The target is a lipocalin-like domain-containing protein from Chryseobacterium; lipocalin folds are typically small β-barrels. The binder is a 79-residue helical minibinder. Every structure and every binding outcome described here comes from computation, not from an experiment.

Target: MKKLLFTVFTVLSFIGCSNHDDENTQTTSNPVTTQYFHPPTWIQGKWQKDGTSLYKFTNDDFYTIAGSIETSYKSILQQGASLGATSSVPETISETVYEFTIKSGSTNAEYKFKKINSTKIEWVNYPYASTVGAFYLTKQ
Starting design: DDEEDIIIIIIYQFIELASLLSPPAVVAAADERIKERSDSSSSSSRAVLKRIKTLISSGQYDKLDTLREKLVERRKRRQ

Co-folded model of the target and the binder:
Amino acid sequence: MKKLLFTVFTVLSFIGCSNHDDENTQTTSNPVTTQYFHPPTWIQGKWQKDGTSLYKFTNDDFYTIAGSIETSYKSILQQGASLGATSSVPETISETVYEFTIKSGSTNAEYKFKKINSTKIEWVNYPYASTVGAFYLTKQ
Amino acid sequence: DDEEDIIIIIIYQFIELASLLSPPAVVAAADERIKERSDSSSSSSRAVLKRIKTLISSGQYDKLDTLREKLVERRKRRQ
Repeated sequence: MKKLLFTVFTVLSFIGCSNHDDENTQTTSNPVTTQYFHPPTWIQGKWQKDGTSLYKFTNDDFYTIAGSIETSYKSILQQGASLGATSSVPETISETVYEFTIKSGSTNAEYKFKKINSTKIEWVNYPYASTVGAFYLTKQ
Repeated sequence: DDEEDIIIIIIYQFIELASLLSPPAVVAAADERIKERSDSSSSSSRAVLKRIKTLISSGQYDKLDTLREKLVERRKRRQ
């Protein structure tokens, strides 16, 4: 029992001081500034349908828009990663297609957009496109 | 008209946000969306939006999804 208490105290000391050792620590999940989203220039901006803002892209982020509230997926993924969740955003990027999947824990959200022109995109995998027709967004 | 399409997307958006945000944050976003739509919506659409907010506020996302499916089916018949 007394050796267990001593071992716990020693472990805490090493955790506090281990950052300057030469020994490899393979827990470098984001030391070189890996970013989740790389939206192409043509999709960057705020996108709306019939006066209702829905999505926003920046050079490094994707947002869902609800009125004045902008919900950052970068922030959600960073918070999940800090709590130990596996987070990633596999992307396919071209001059006319931006496709990505948001993976965080059990979340698996796929988005596909296609450039129509400089101010118009299609939300290609809009869930109800086969039922109600193609879904277009206009740049604000 | 396009009001049903927007309402369908609003429901889809909030079901997704509910998996990502705390309940108070989802309610706040719903409140903002409903304020945004209130001046441009018909009285029937405002009633649906109010019901969406009530379902979100009480955490009844199964009923919200059922409402969404009903609206999608109705929209399909109008094509």

The site on the target mixes several surfaces. There is a greasy, aromatic patch (L54, W123, Y126, F135), a second patch around Y73 and I76, a polar edge with K49, D50 and T52, a loop at G67 and S68, and a stretch from P127 to V132. In the starting design, helix 1 of the binder covers much of this: I9 lies against the aromatic patch, L20 against Y73 and I76, and E16 hydrogen-bonds to Y111. Helix 2 brings E32, R33 and R37 to the strands and the 67–68 loop, while helix 4 brings R68, V72, R75 and K76 to Y128 and its neighbors. Each step below is compared with the parent, meaning the best design so far.

## Step 1: I8W/E16Y/L20I/A28G

Q: What is the expected binding outcome of I8W/E16Y/L20I/A28G, three substitutions in helix 1 and one in helix 2?

A: Probably much diminished binding. In the parent, the binder's I8 packs against target Y128, E16 hydrogen-bonds to Y111, L20 sits on Y73 and I76, and A28 only grazes I69. In the variant the model finds no placement it can trust, so there are no new contacts to compare. One possible reason is that E16Y gives up a charged partner for Y111, but four substitutions arrive together and none can be singled out. The parent stays the starting design.

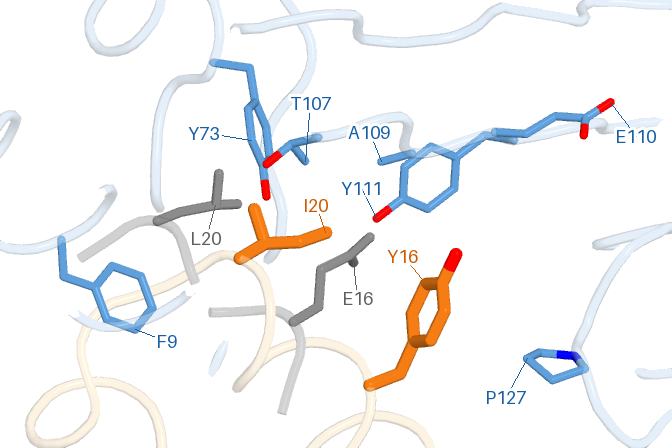
Close-up of L20I and E16Y, with the old side chains in gray, the new ones in orange and target residues including Y73, T107, A109 and Y111 in blue. Each close-up shows one of several predicted models, with close polar atoms joined by dashes; the text follows the consensus of the predictions, so the two can differ.

## Step 2: L20F

Q: Does the L20F variant, changed near the end of helix 1, still hold onto the target as well as before?

A: Yes, and even better, by prediction. L20 touches target Y73 and I76. F20 keeps both and also reaches I102, S104, T107 and A109. The likely reason is size: a larger, aromatic side chain covers more of this mostly nonpolar patch. Small losses elsewhere, such as E32's hydrogen bond to the backbone of S68, don't cancel the predicted gain. L20F is carried forward in the new parent.

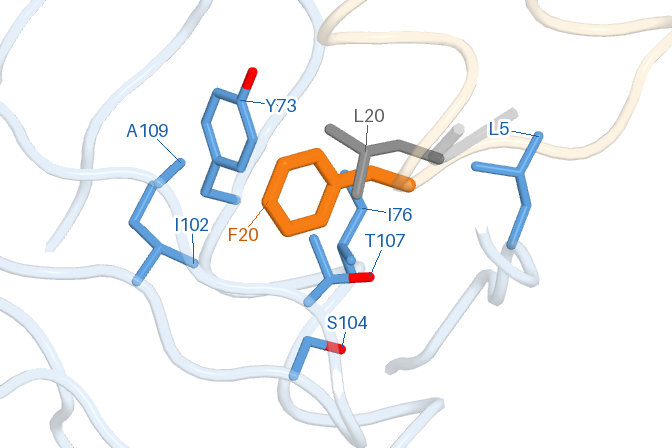
Close-up of L20F beside target residues Y73, I76, I102, S104, T107 and A109.

## Step 3: P23A/E36I/R75Q/Q79F

Q: Claim: the P23A/E36I/R75Q/Q79F variant, with substitutions in helix 2, helix 4 and the C-terminal loop, is a better binder than the parent. Agree or disagree?

A: Disagree; it is predicted to bind much worse. Position 23 has no steady target contact before or after, and I36 still packs on G67 as E36 did. Q75 only brushes V132, where R75 packed on it, and F79 loses even the faint touch Q79 had on T131. Helix 1 and its following loop suffer too: L17 leaves T64 and T71, and L21 leaves T71. Those lost nonpolar contacts may account for part of the drop, but which substitution causes them is unclear. The parent is unchanged.

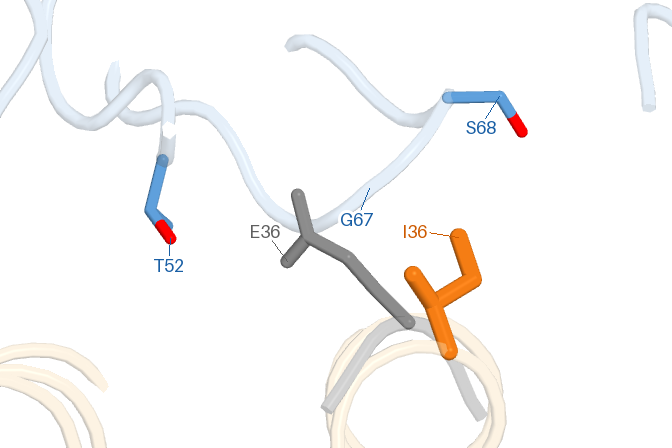
Close-up of E36I near target residues T52, G67 and S68.

## Step 4: I9Y/K76R

Q: What happens to binding in the I9Y/K76R variant, which changes the middle of helix 1 and the far end of helix 4?

A: It likely goes up. I9 packs on target W123, Y126 and F135. Y9 keeps W123 and F135, gives up Y126, adds L54 and Y55, and gains a hydrogen bond to Y55. R76 packs on T131 just as K76 did, with its positive charge intact. Tyrosine plausibly suits this spot because its ring can pack on greasy neighbors while its hydroxyl can hydrogen-bond. Still, the two substitutions are tested together, so the credit isn't settled. Both join the parent.

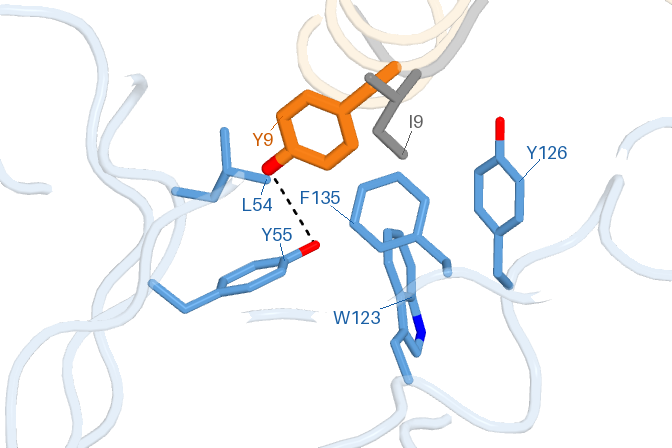
Close-up of I9Y beside target residues L54, Y55, W123, Y126 and F135.

## Step 5: L21P/R33K

Q: Is L21P/R33K, one substitution in the loop after helix 1 and one in helix 2, a gain-of-affinity change?

A: No, it is predicted to reduce affinity sharply. L21 packs on target T71 and I76, whereas P21 only grazes S104. K33 keeps what R33 had: hydrogen bonds to the backbone of S53 and I65, and packing on A66. The binder also shifts on the target, and Y9 loses its hydrogen bond to Y55. Proline restricts the backbone, which may contribute to the shift, though the pairing leaves that unproven. Neither substitution is kept.

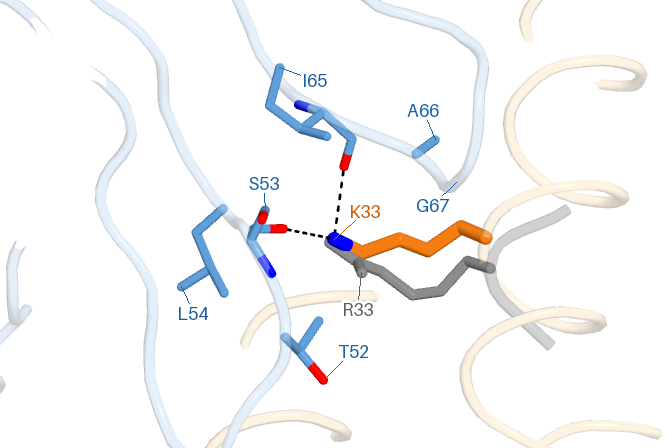
Close-up of R33K near target residues T52, S53, L54, I65, A66 and G67.

## Step 6: I8K/L21F/A29L/R37K

Q: Tell me whether the I8K/L21F/A29L/R37K variant, altered in helix 1, the loop after it and helix 2, gains or loses affinity for the target.

A: It loses affinity, and by a large margin, according to the prediction. Yet the direct contacts mostly survive or grow. K8 still packs on target Y128, F21 keeps T71 and I76 and adds Y73, L29 adds A66 to I69, and K37 keeps the hydrogen bond to T52. The visible losses are D2's contact with D50 and Q13's hydrogen bond to the backbone of I65. These seem too small to explain so large a drop, so the cause stays open. The parent holds.

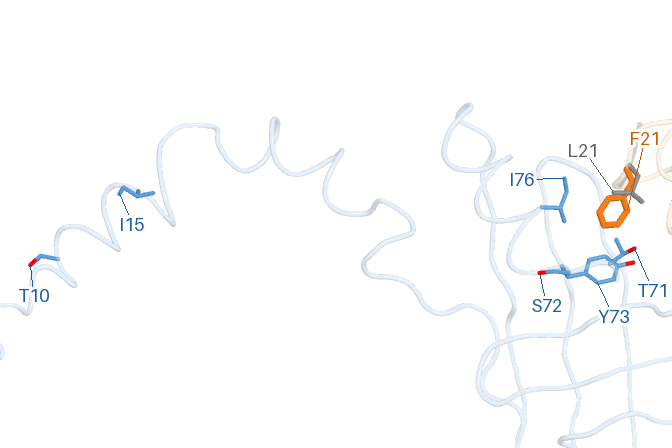
Close-up of L21F beside target residues T71, S72, Y73 and I76.

## Step 7: Y9M/S19L/S22W/R37W

Q: What is the expected binding outcome of Y9M/S19L/S22W/R37W, spread over helix 1, the loop after it and helix 2?

A: Probably much diminished binding. M9 still packs on target L54 and F135 and picks up Y126, but it loses W123, Y55 and the hydrogen bond to Y55. L19 packs on T107, in place of the hydrogen bond that S19's backbone made there. W22 finds no steady partner, and W37 keeps its hydrogen bond to T52. Methionine is greasy but has neither ring nor hydroxyl, which may be part of the trouble; the other three substitutions blur the picture. The parent keeps Y9, S19, S22 and R37.

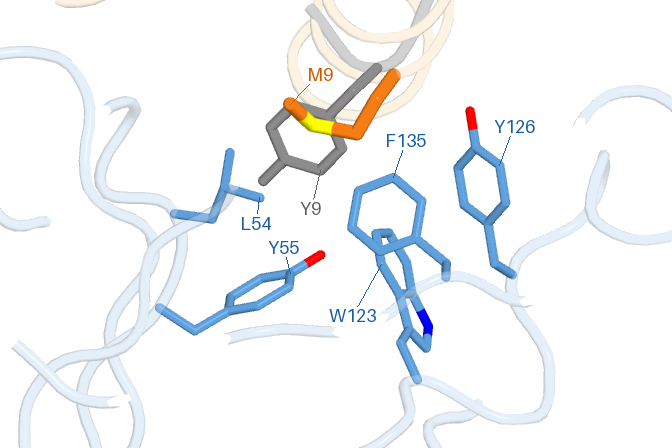
Close-up of Y9M beside target residues L54, Y55, W123, Y126 and F135.

## Step 8: E32S/R68K

Q: Does the E32S/R68K variant, changed in helix 2 and helix 4, still hold onto the target as well as before?

A: Yes, and even better, by prediction. E32 hydrogen-bonds to target S68 and packs on I69. S32 does both and adds hydrogen bonds to the backbone of A66 and S68. K68 keeps the hydrogen bond and packing that R68 had on Y128, and nearby E69 now hydrogen-bonds to Y128 as well. A small, uncharged polar side chain may simply suit this loop better than a charged one, though R68K could also contribute. Both substitutions enter the parent.

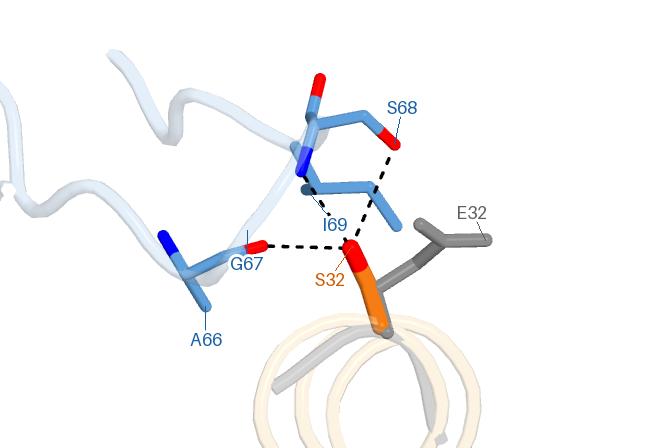
Close-up of E32S beside target residues A66, G67, S68 and I69.

## Step 9: A28R/Q79N

Q: Claim: the A28R/Q79N variant, changed in helix 2 and the C-terminal loop, is a better binder than the parent. Agree or disagree?

A: Disagree; it's predicted to be about equal. R28 skims target I69 just as A28 did, and N79 keeps Q79's hydrogen bond to the backbone of T131. Asparagine is a shorter relative of glutamine with the same amide group, so an unchanged contact is unsurprising. The parent is left as it was.

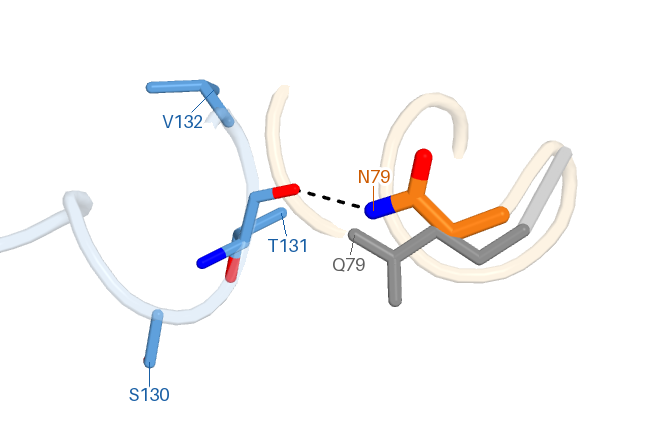
Close-up of Q79N near target residues S130, T131 and V132.

## Step 10: R33W/E69F

Q: What happens to binding in the R33W/E69F variant, with one substitution in helix 2 and one in helix 4?

A: It likely goes down. R33 hydrogen-bonds to the backbone of target S53 and I65 and packs on A66. W33 keeps A66 and adds T52, but both hydrogen bonds disappear. F69 merely grazes Y128, where E69 hydrogen-bonds to it. Phenylalanine's side chain can't form an ordinary hydrogen bond, so that loss is easy to understand, but the two positions can't be weighed separately here. Neither substitution is carried forward.

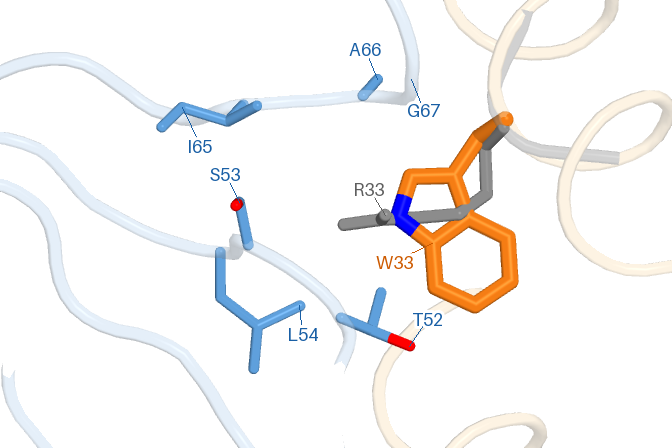
Close-up of R33W near target residues T52, S53, L54, I65, A66 and G67.

## Step 11: R33L

Q: Is R33L, a single substitution in helix 2, a gain-of-affinity change?

A: No, affinity is predicted to be unchanged. L33 loses R33's hydrogen bonds to the backbone of target S53 and I65 but still packs on A66. Leucine's nonpolar side chain may make up for the lost polar contacts. The result also suggests that losing those bonds need not be costly by itself, so they are a weak explanation for the previous step. R33 remains in the parent.

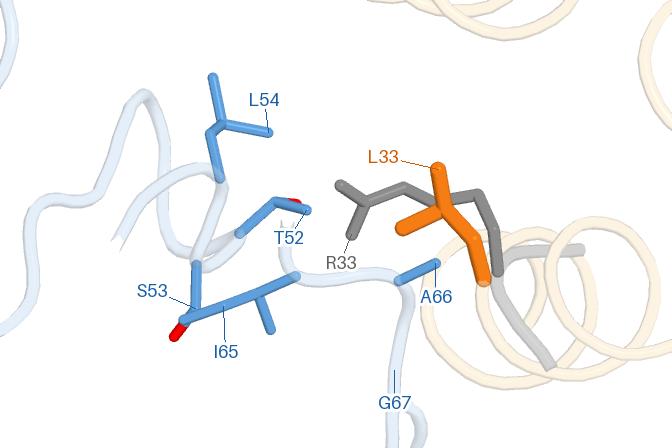
Close-up of R33L near target residues T52, S53, L54, I65, A66 and G67.

## Step 12: R33S/E36S

Q: Tell me whether the R33S/E36S variant, changed at two helix 2 positions, gains or loses affinity for the target.

A: It loses affinity, by prediction. S33 still packs on target A66 but lacks R33's two backbone-directed hydrogen bonds. S36 only skims G67, where E36 packed, and Y9 no longer touches Y126. R33L gave up the same hydrogen bonds at no predicted cost, so their loss alone doesn't explain the drop. Serine's small size may leave too little contact at one or both positions. The parent is unchanged.

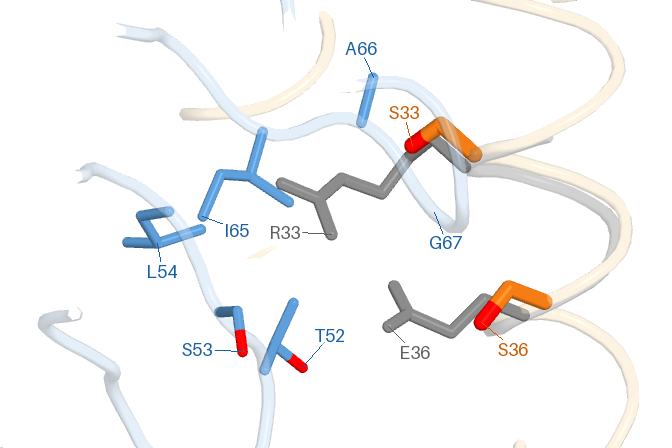
Close-up of R33S and E36S near target residues T52, S53, I65, A66 and G67.

## Step 13: A25S/A29L/R37Y/E69R

Q: What is the expected binding outcome of A25S/A29L/R37Y/E69R, three substitutions in helix 2 and one in helix 4?

A: Probably diminished binding. S25, like A25, has no steady contact with the target. L29 packs on target A66 and I69, which A29 only brushed, and Y37 keeps R37's hydrogen bond to T52. The clear loss is at position 69: E69 hydrogen-bonds to Y128, while R69 has no steady partner. Reversing the charge there may matter, but this remains a guess within a group of four. None of the four is kept.

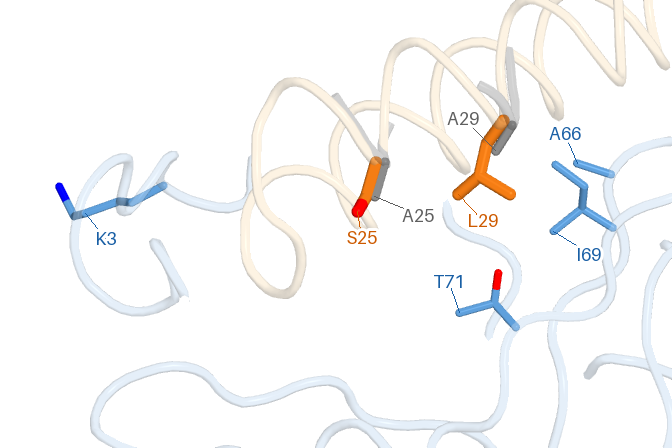
Close-up of A29L and A25S near target residues K3, A66, I69 and T71.

## Step 14: I6M/Q13I/R33L/E36L

Q: Does the I6M/Q13I/R33L/E36L variant, with two substitutions in helix 1 and two in helix 2, still hold onto the target as well as before?

A: Yes, and even better, by prediction. M6 packs on target K49, while I6 packed on L54. I13 stays on T64, L33 stays on A66, and L36 only lightly touches T52 and G67. Elsewhere, S19's backbone hydrogen-bonds to T107 and R37 now packs on T52. R33L alone was predicted neutral, so the gain probably depends on the other substitutions or on the combination. Nonpolar side chains may suit these positions, but the contacts give no decisive reason. All four enter the parent.

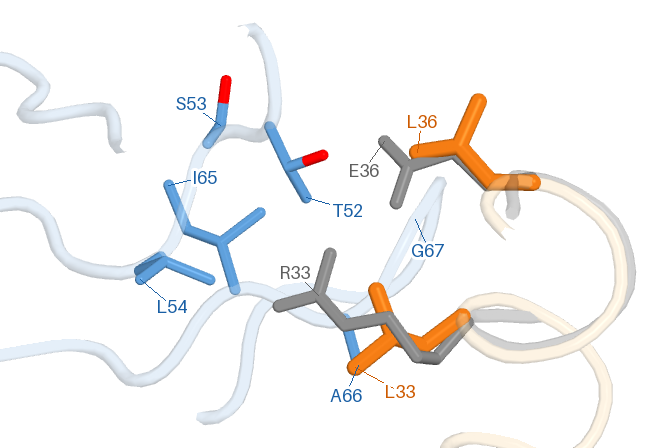
Close-up of R33L and E36L near target residues T52, S53, I65, A66 and G67.

## Step 15: Y9A/E16Y/L33H/R37L

Q: Claim: the Y9A/E16Y/L33H/R37L variant, changed in helices 1 and 2, is a better binder than the parent. Agree or disagree?

A: Disagree; it is predicted to bind much worse. The parent's Y9 packs on target L54, Y55, W123 and F135 and hydrogen-bonds to Y55. E16 hydrogen-bonds to and packs on Y111, L33 packs on A66, and R37 both packs on and hydrogen-bonds to T52. The model can't place the variant reliably, so its contacts are unknown. Alanine is far too small to replace tyrosine's contacts, a plausible contributor among four. The parent stays put.

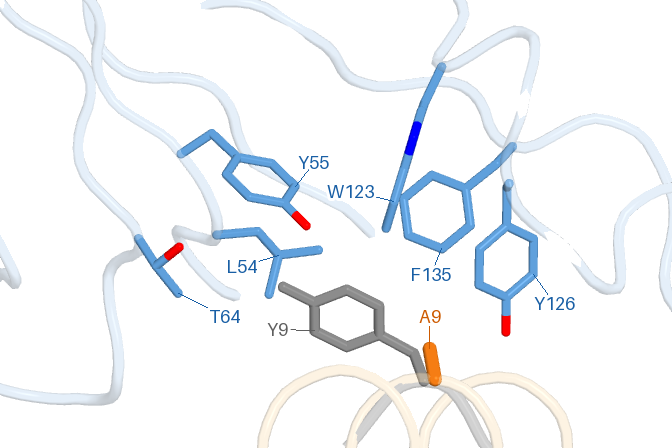
Close-up of Y9A, with the variant laid onto the earlier design's pose, beside target residues L54, Y55, W123, Y126 and F135.

## Step 16: Y9E/A28I

Q: What happens to binding in the Y9E/A28I variant, with one substitution in helix 1 and one in helix 2?

A: It likely goes down, and a long way. Y9 makes the same packing and hydrogen bond as in the previous step, while A28 barely meets target I69. Once again no dependable placement emerges for the variant. Glutamate would put a negative charge against a largely greasy, aromatic patch, which probably hurts, although A28I is changed at the same time. Neither substitution is kept.

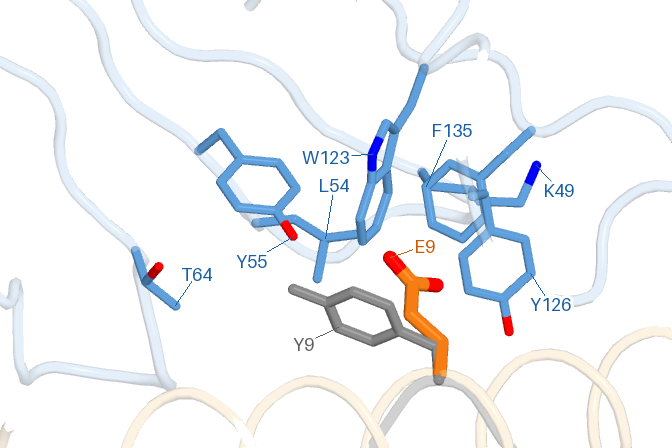
Close-up of Y9E, with the variant laid onto the earlier design's pose, beside target residues L54, Y55, W123, Y126 and F135.

## Step 17: Y9R

Q: Is Y9R, a single substitution in helix 1, a gain-of-affinity change?

A: No, it is predicted to reduce affinity sharply. Y9's packing on target L54, Y55, W123 and F135 and its hydrogen bond to Y55 have no reliable replacement, because the model can't settle where the variant sits. Here nothing else changes, so the predicted loss belongs to position 9. Arginine is long enough to reach, which suggests that length isn't enough and that a charge is poorly suited to this patch. The parent is retained.

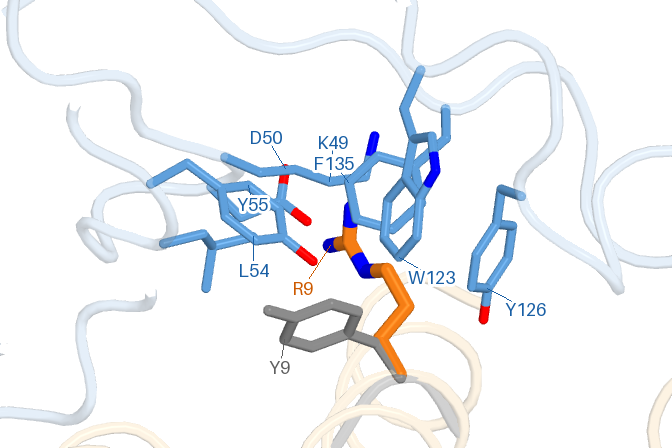
Close-up of Y9R, with the variant laid onto the earlier design's pose, beside target residues K49, D50, L54, Y55, W123 and F135.

## What this target wants from a binder

The overall best is the design from step 14, predicted to bind far better than the start. It carries I6M, I9Y, Q13I, L20F, E32S, R33L, E36L, R68K and K76R.

Final design: DDEEDMIIYIIYIFIELASFLSPPAVVAAADSLIKLRSDSSSSSSRAVLKRIKTLISSGQYDKLDTLKEKLVERRRRRQ

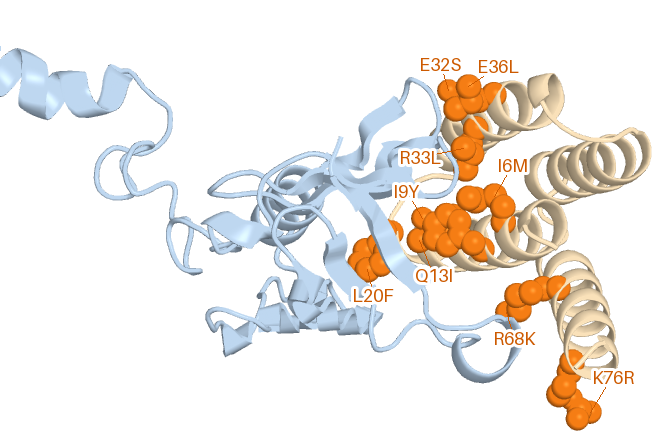
The whole final complex, with the target in pale blue, the binder in pale orange and the side chains that differ from the start as orange spheres.

The predictions favor a helix 1 that presents large, mostly nonpolar side chains. Position 20 has the clearest positive evidence: phenylalanine, tested alone, improves on leucine by spreading over target Y73, I76, I102 and A109. Position 9 favors tyrosine, which packs against L54, W123 and F135 and hydrogen-bonds to Y55. Arginine there is harmful on its own, and methionine, alanine and glutamate all appear in variants that fare much worse. Y12 and L17 add further packing in the final design but were never varied.

Elsewhere the advice is softer. At position 32, a small polar serine looks well matched to the loop at G67 and S68, though it arrived with R68K. At position 33, arginine and leucine come out about equal, while tryptophan and serine appear only in weaker combinations. Glutamate is the safer choice at 16, facing Y111, and at 69, facing Y128, since every variant that replaced either one was predicted worse, always alongside other changes. Positions 68 and 76 accept a swap between lysine and arginine, keeping a positive charge near Y128 and T131.

What to avoid is a charge at position 9, and probably proline at 21, where leucine packs on T71 and I76. Added bulk is no guarantee either: some variants gain contacts and are still predicted to bind worse.